# Nanobody design against a Fusobacterium DUF4878 domain-containing protein

Target: MKKIFILMILGIFLTSCSNIGKREEITLKEKESLIVLIEDIKNNLQKGETELLEKTLIPSIRNNFAKDEIQNINFSKVNIFNSKPKFLGERATNIVGFNVQSSTIYYEVEYQLKNEEWKIVKFKERRR

Starting nanobody, numbered sequentially: EVQLVESGGGLVQAGGSLRLSCVASGITLGDNPAAWYRQPPGNERDWVATIADGKTFYADSVKGRFTVSRDNAKNTLYLQMNSLEPEDTATYYCWDLENDIWGQGTLVTVSS

Predicted complex (target, then binder):
Amino acid sequence: MKKIFILMILGIFLTSCSNIGKREEITLKEKESLIVLIEDIKNNLQKGETELLEKTLIPSIRNNFAKDEIQNINFSKVNIFNSKPKFLGERATNIVGFNVQSSTIYYEVEYQLKNEEWKIVKFKERRR
Amino acid sequence: EVQLVESGGGLVQAGGSLRLSCVASGITLGDNPAAWYRQPPGNERDWVATIADGKTFYADSVKGRFTVSRDNAKNTLYLQMNSLEPEDTATYYCWDLENDIWGQGTLVTVSS
Repeated sequence: MKKIFILMILGIFLTSCSNIGKREEITLKEKESLIVLIEDIKNNLQKGETELLEKTLIPSIRNNFAKDEIQNINFSKVNIFNSKPKFLGERATNIVGFNVQSSTIYYEVEYQLKNEEWKIVKFKERRR
Repeated sequence: EVQLVESGGGLVQAGGSLRLSCVASGITLGDNPAAWYRQPPGNERDWVATIADGKTFYADSVKGRFTVSRDNAKNTLYLQMNSLEPEDTATYYCWDLENDIWGQGTLVTVSS
């Protein structure tokens, strides 16, 4: 279990995103689509299905995960929870927690709306 | 000013119960992720319970004995601790994850 969290820590990245042309306000449907996406990712992970997460990660993040690091994590033994996203235009942030038995690791996650799809563009472990 | 203040700690005999409170001021807890941690004497701070996303989660050592809840009208997070054991002796802290704010802690001592 602790090795699973250590592998997630290795996924910390610095990514850059262009803000040129970014709208200051997005629709309620666009906001709701992120909430649905997060729930879908969590549900798929609980079933051992990582494809939606991998698709949602931008390539620089996805390329830093070796295929076996993500696919070898047994998410069915992990409780995943999140805060409601806070929106600033086409960007959003929340907290995502991963809980196993006596350990919990928290990530600050950033999302970007790109071509009508939400992508995970950054995540960073929040230290306790 | 923004702060979390824990209370409800004290001395209790094994098998007893305590209810800890964590009152927030300067922020609204709402449905933000929030957690209880504890630090046993001479040891590292350990996770106890989390309330988030309409769900509750517990460390195996407290599952079935402890209950985390909150009352948004009072802007307060609670930890109900039942069937206390000497191993539960610790300083208990609440943590609001969204704002990354900890309380000062409240001491719980469980005697045999």

All structures and outcomes here are computed, and real binding may differ.

## CDR3 and CDR2 side chains

Does the p.Glu98Gln variant bind more or less avidly than the starting nanobody, our initial reference?

Result: More avidly, by prediction, and it becomes the reference. In CDR3, Glu98 makes a salt bridge with target Lys86 and a hydrogen bond to Ser83. Neutral Gln98 instead packs against the target's Ser83–Lys84 loop and forms backbone-mediated hydrogen bonds with Lys84 and Lys86. Its amide, both donor and acceptor, may suit this loop better than a charge.

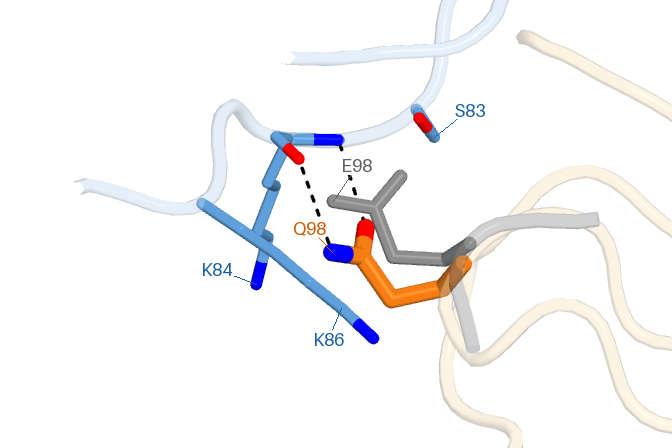
p.Glu98Gln near target Ser83, Lys84 and Lys86, with the old binder overlaid on the new pose (old side chain gray, new orange, target blue). Here and below, any dashes link polar atoms that lie close in one sampled model; the text counts only contacts that most of the models share.

Which way does p.Asp53Asn/p.Trp95Gln/p.Leu97Ile move binding?

Result: Upward, as modelled, giving a new reference. In CDR2, Asn53 trades a salt bridge with target Lys42 for a hydrogen bond, and also reaches Phe81 and Asn82. In CDR3, Gln95 hydrogen-bonds to target Tyr106, where tryptophan packs against Tyr106 and Arg126. Ile97 keeps target Phe81 and Tyr106, leaves Ile95 and gains a backbone hydrogen bond to Arg126. This trial cannot apportion the credit.

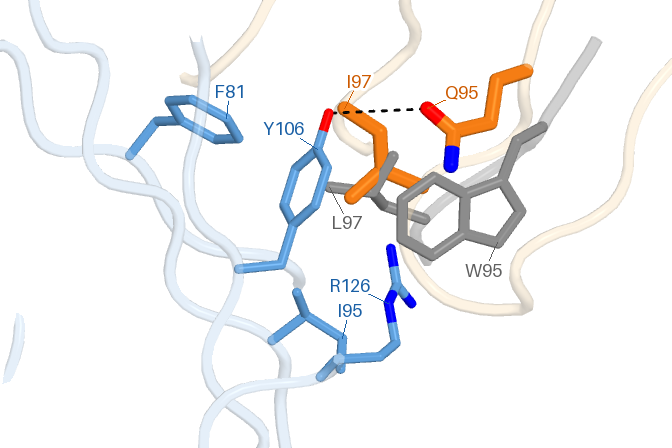
p.Leu97Ile and p.Trp95Gln with target Phe81, Ile95, Tyr106 and Arg126.

Does p.Gln98Asn damage the interface?

Result: Yes, predicted binding suffers. Asn98 keeps the hydrogen bond that Gln98 now makes to target Ser83 and adds a backbone bond to Arg126, but loses Lys86. One carbon shorter, it may lack the reach.

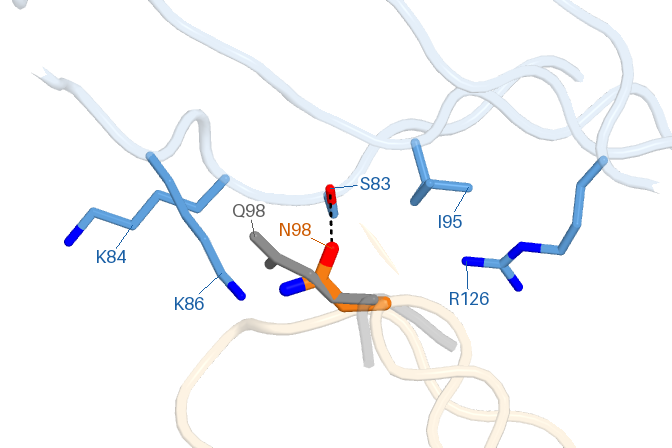
p.Gln98Asn with target Ser83, Lys86 and Arg126.

## Around target Phe81

Is the p.Ala52Leu/p.Asn53Met/p.Tyr58Thr variant a stronger or weaker binder than the reference?

Result: Far weaker, by prediction. In the reference CDR2, Ala52 and Asn53 lie against target Phe81, while Tyr58 only grazes Gln101. The variant has no reliable placement, so crowding and the loss of Asn53's hydrogen bonds are only suspects.

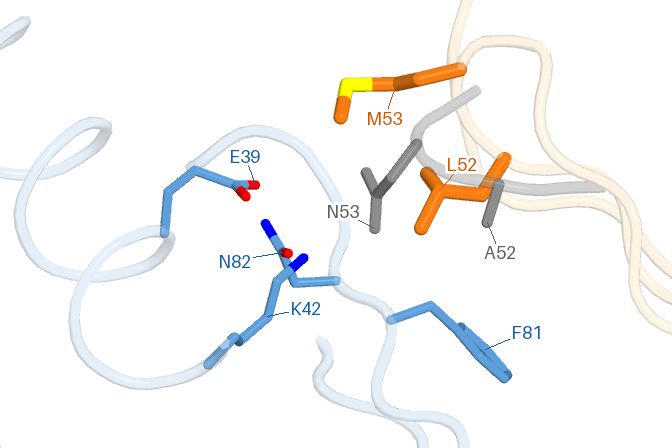
p.Ala52Leu and p.Asn53Met with target Glu39, Lys42, Phe81 and Asn82.

In which direction does p.Ile97Leu alone take binding?

Result: Sharply downward, in the prediction. Leu97 still touches target Phe81 and Tyr106 and regains Ile95, but its backbone bond to Arg126 disappears, and binder Phe57 leaves Phe81. These side chains are isomers, so shape evidently matters: isoleucine's branch beside the backbone may steady CDR3.

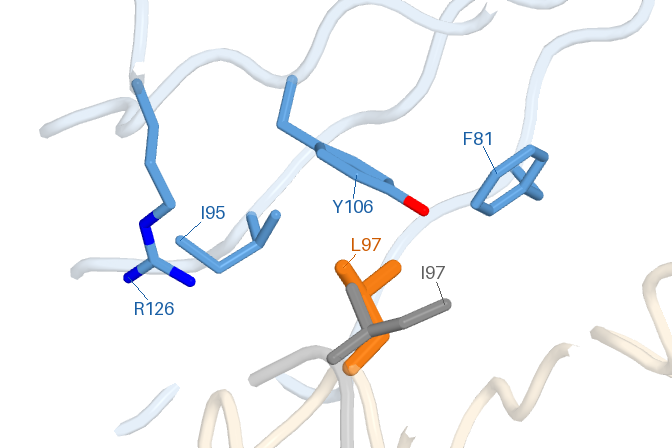
p.Ile97Leu with target Phe81, Ile95, Tyr106 and Arg126.

Is p.Ala52Val harmful to the interface?

Result: Yes, binding is expected to suffer. Valine meets target Phe81 as alanine does, but binder Pro33 and Asn53 lose that ring, and Asn53 loses target Lys42. Despite new contacts elsewhere, the extra methyl groups seem to displace their neighbors.

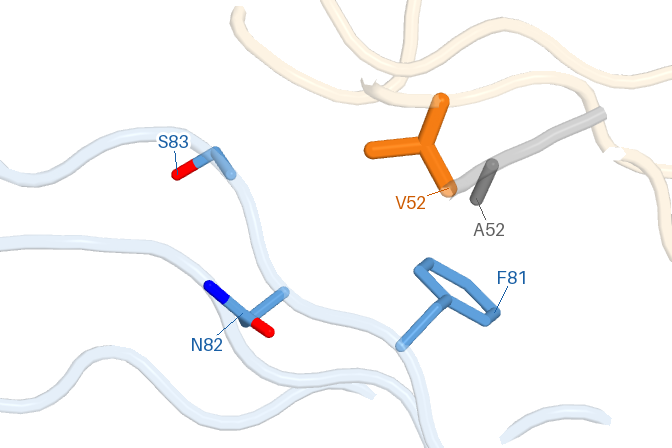
p.Ala52Val with target Phe81, Asn82 and Ser83.

Does the p.Ile97Phe variant bind more or less avidly?

Result: Less avidly, as modelled. Phe97 preserves isoleucine's contacts, including the backbone bond, and adds target Ile95. Yet binder Asn53 loses target Lys42 and Phe81, suggesting that the ring's bulk disturbs the fit nearby.

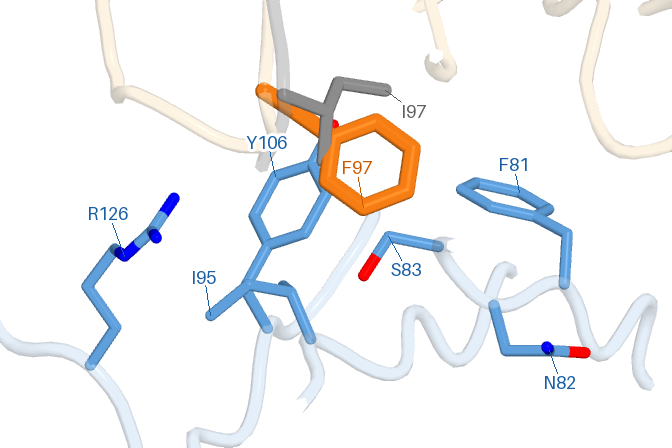
p.Ile97Phe with target Phe81, Ile95, Tyr106 and Arg126.

## CDR1 and the neighboring loops

Which way does binding go with p.Asn32Gly?

Result: Predicted binding stays about level, and the reference stands. In CDR1, Asn32 only brushes target Lys84, and glycine makes no lasting contact. Other contacts come and go, but this side chain apparently contributes little.

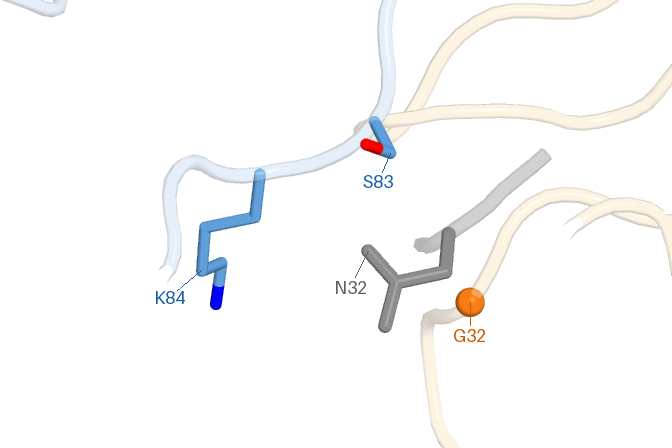
p.Asn32Gly with target Ser83 and Lys84.

Does p.Asp31Glu/p.Phe57Tyr/p.Ile97Tyr impair the interface?

Result: Yes, modelled binding weakens. Position 31 in CDR1 remains peripheral, while Tyr57 in CDR2 keeps target Phe81 but loses Asn79. Tyr97 gives up target Phe81 and the backbone bond, packing against Ile95, Tyr106 and Arg126 as the binder shifts. Bulk at 97 is a plausible cause, though not isolated here.

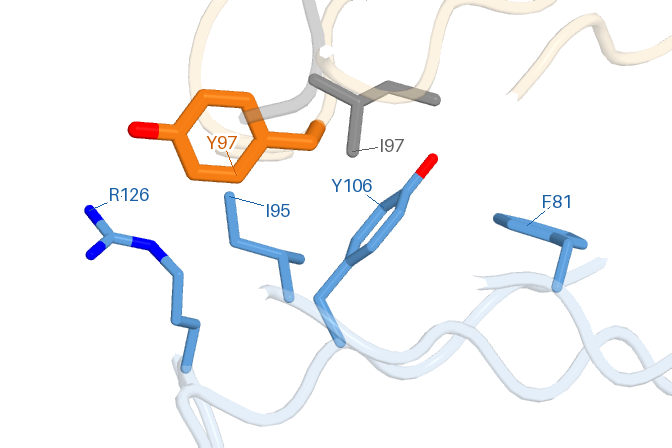
p.Ile97Tyr with target Phe81, Ile95, Tyr106 and Arg126.

Does the p.Gln98Tyr variant hold the target more or less tightly?

Result: Less tightly, by prediction. Tyr98 still touches target Ser83 and Lys86 and reaches Asn94, Ile95 and Arg126, but the Ser83 hydrogen bond goes, and binder Asn53 leaves target Phe81. Together with the asparagine trial, this suggests that both reach and hydrogen bonding matter.

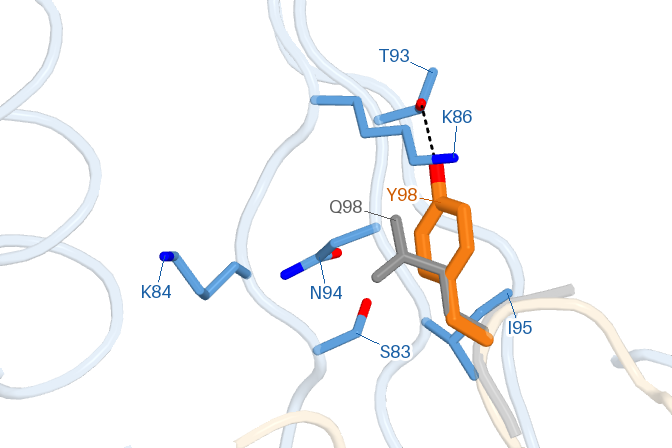
p.Gln98Tyr with target Ser83, Lys86, Asn94 and Ile95.

Where does p.Pro33Gln/p.Asn53Trp/p.Ile97Trp send binding?

Result: Steeply downward, as computed. In the reference, CDR1's Pro33 rests along target Phe81 to Ser83, and Asn53 and Ile97 also touch Phe81. Two tryptophans may overfill this area, and removing proline may loosen CDR1, but no dependable pose emerges to tell us.

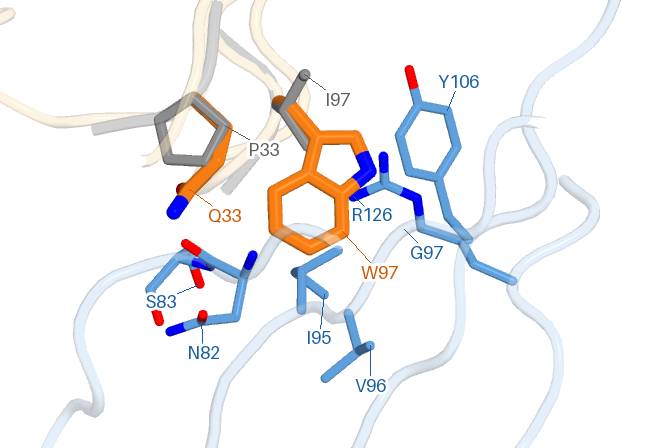
p.Ile97Trp and p.Pro33Gln, overlaid on the reference pose, with target Asn82, Ser83, Ile95, Tyr106 and Arg126.

## CDR2 and CDR3 against the target's helix and strands

Does p.Asn53Asp/p.Ile97Leu/p.Gln98Glu damage the interface?

Result: Yes, predicted binding suffers greatly. Asp53 loses asparagine's hydrogen bonds and sits near the like-charged Glu39 of the target helix. Glu98 recovers the salt bridge to target Lys86 but loses Ser83. Leu97 retains isoleucine's contacts here, backbone bond included. Since leucine alone is already very costly, the acids' share is uncertain.

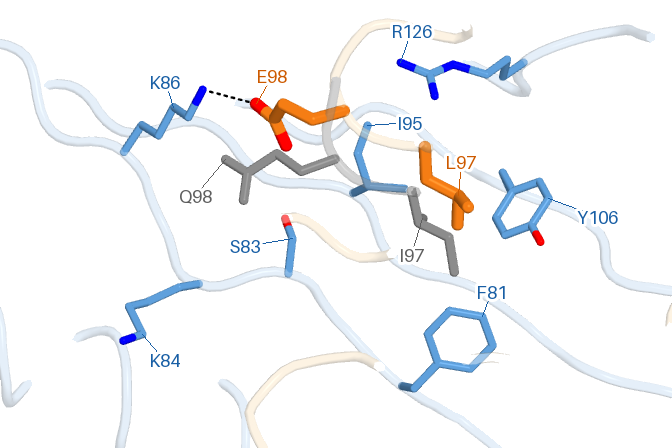
p.Gln98Glu and p.Ile97Leu with target Phe81, Ser83, Lys86, Tyr106 and Arg126.

Is the p.Ala52Gly/p.Asn53Asp/p.Ile97Leu variant more or less avid than the reference?

Result: Far less avid, as modelled, with no trustworthy pose. Glycine removes the methyl that touches target Phe81, and aspartate restores a charge near the helix. Leu97 again prevents a separate verdict on either.

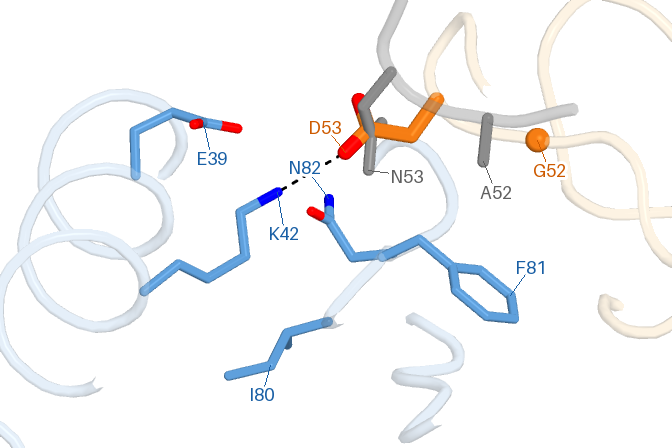
p.Asn53Asp and p.Ala52Gly with target Glu39, Lys42, Phe81 and Asn82.

Which direction does binding take with p.Ala52Ile?

Result: Far downward, by prediction. The variant cannot be placed with confidence. Following valine's milder loss, this suggests that there is little room beyond alanine's methyl against target Phe81.

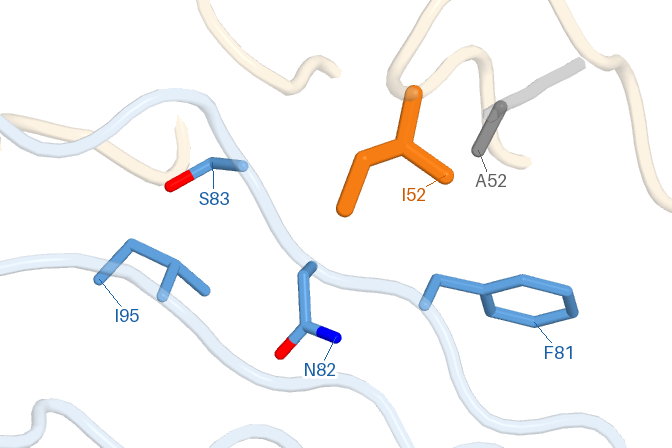
p.Ala52Ile with target Phe81, Asn82, Ser83 and Ile95.

Does p.Asp100Arg hurt the interface?

Result: No, binding is expected to benefit, and this becomes the reference. In CDR3, Asp100 simply packs against target Arg126. Arg100 keeps that contact and forms a salt bridge with target Glu108, which probably outweighs the like charge of Arg126. Meanwhile binder Lys55 pairs with target Glu39, and Asn53 loses its bond to Lys42.

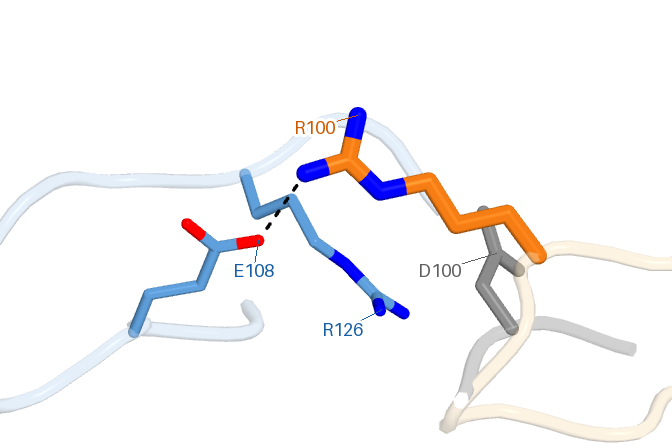
p.Asp100Arg with target Glu108 and Arg126.

Does the p.Thr50Tyr variant bind more or less avidly?

Result: Far less avidly, in the prediction. CDR2's Thr50 packs against target Phe81, whereas tyrosine yields no credible pose. The larger ring probably does not fit.

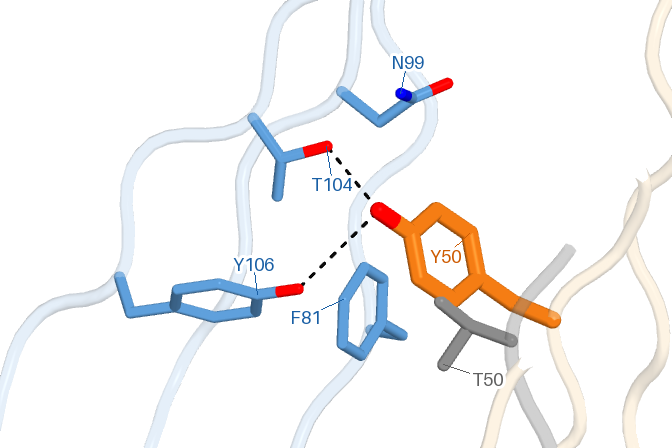
p.Thr50Tyr with target Phe81, Asn99, Thr104 and Tyr106.

## The whole interface

The best design carries p.Asp53Asn/p.Trp95Gln/p.Leu97Ile/p.Glu98Gln/p.Asp100Arg. It is predicted to bind far better than the starting nanobody, with moderate confidence in its interface.

Final sequence: EVQLVESGGGLVQAGGSLRLSCVASGITLGDNPAAWYRQPPGNERDWVATIANGKTFYADSVKGRFTVSRDNAKNTLYLQMNSLEPEDTATYYCQDIQNRIWGQGTLVTVSS

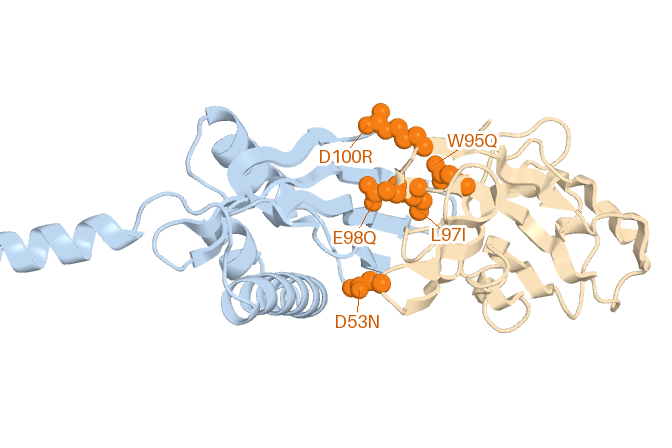
The final complex, with the target pale blue, the binder pale orange and the changed side chains as orange spheres.

The predictions favor compact side chains around target Phe81: Thr50, Ala52 and especially Ile97, which also touches target Tyr106 and bonds to Arg126 through its backbone. Binder Phe57 completes the packing on Phe81, while Gln95 and framework Tyr37 hydrogen-bond to target Tyr106. Framework Arg45, Trp47 and Trp102 extend the interface toward target Asn99 and Arg128.

At the edges, they favor a long positive side chain at 100 for target Glu108, and glutamine at 98. Binder Lys55 and Asp31 pair with target Glu39 and Lys84. Asn53 is retained but never tested alone, and neither it nor Gln98 is among the final model's main contacts.

They disfavor extra bulk at 50 and 52, leucine or aromatic rings at 97, and glutamate, asparagine or tyrosine at 98.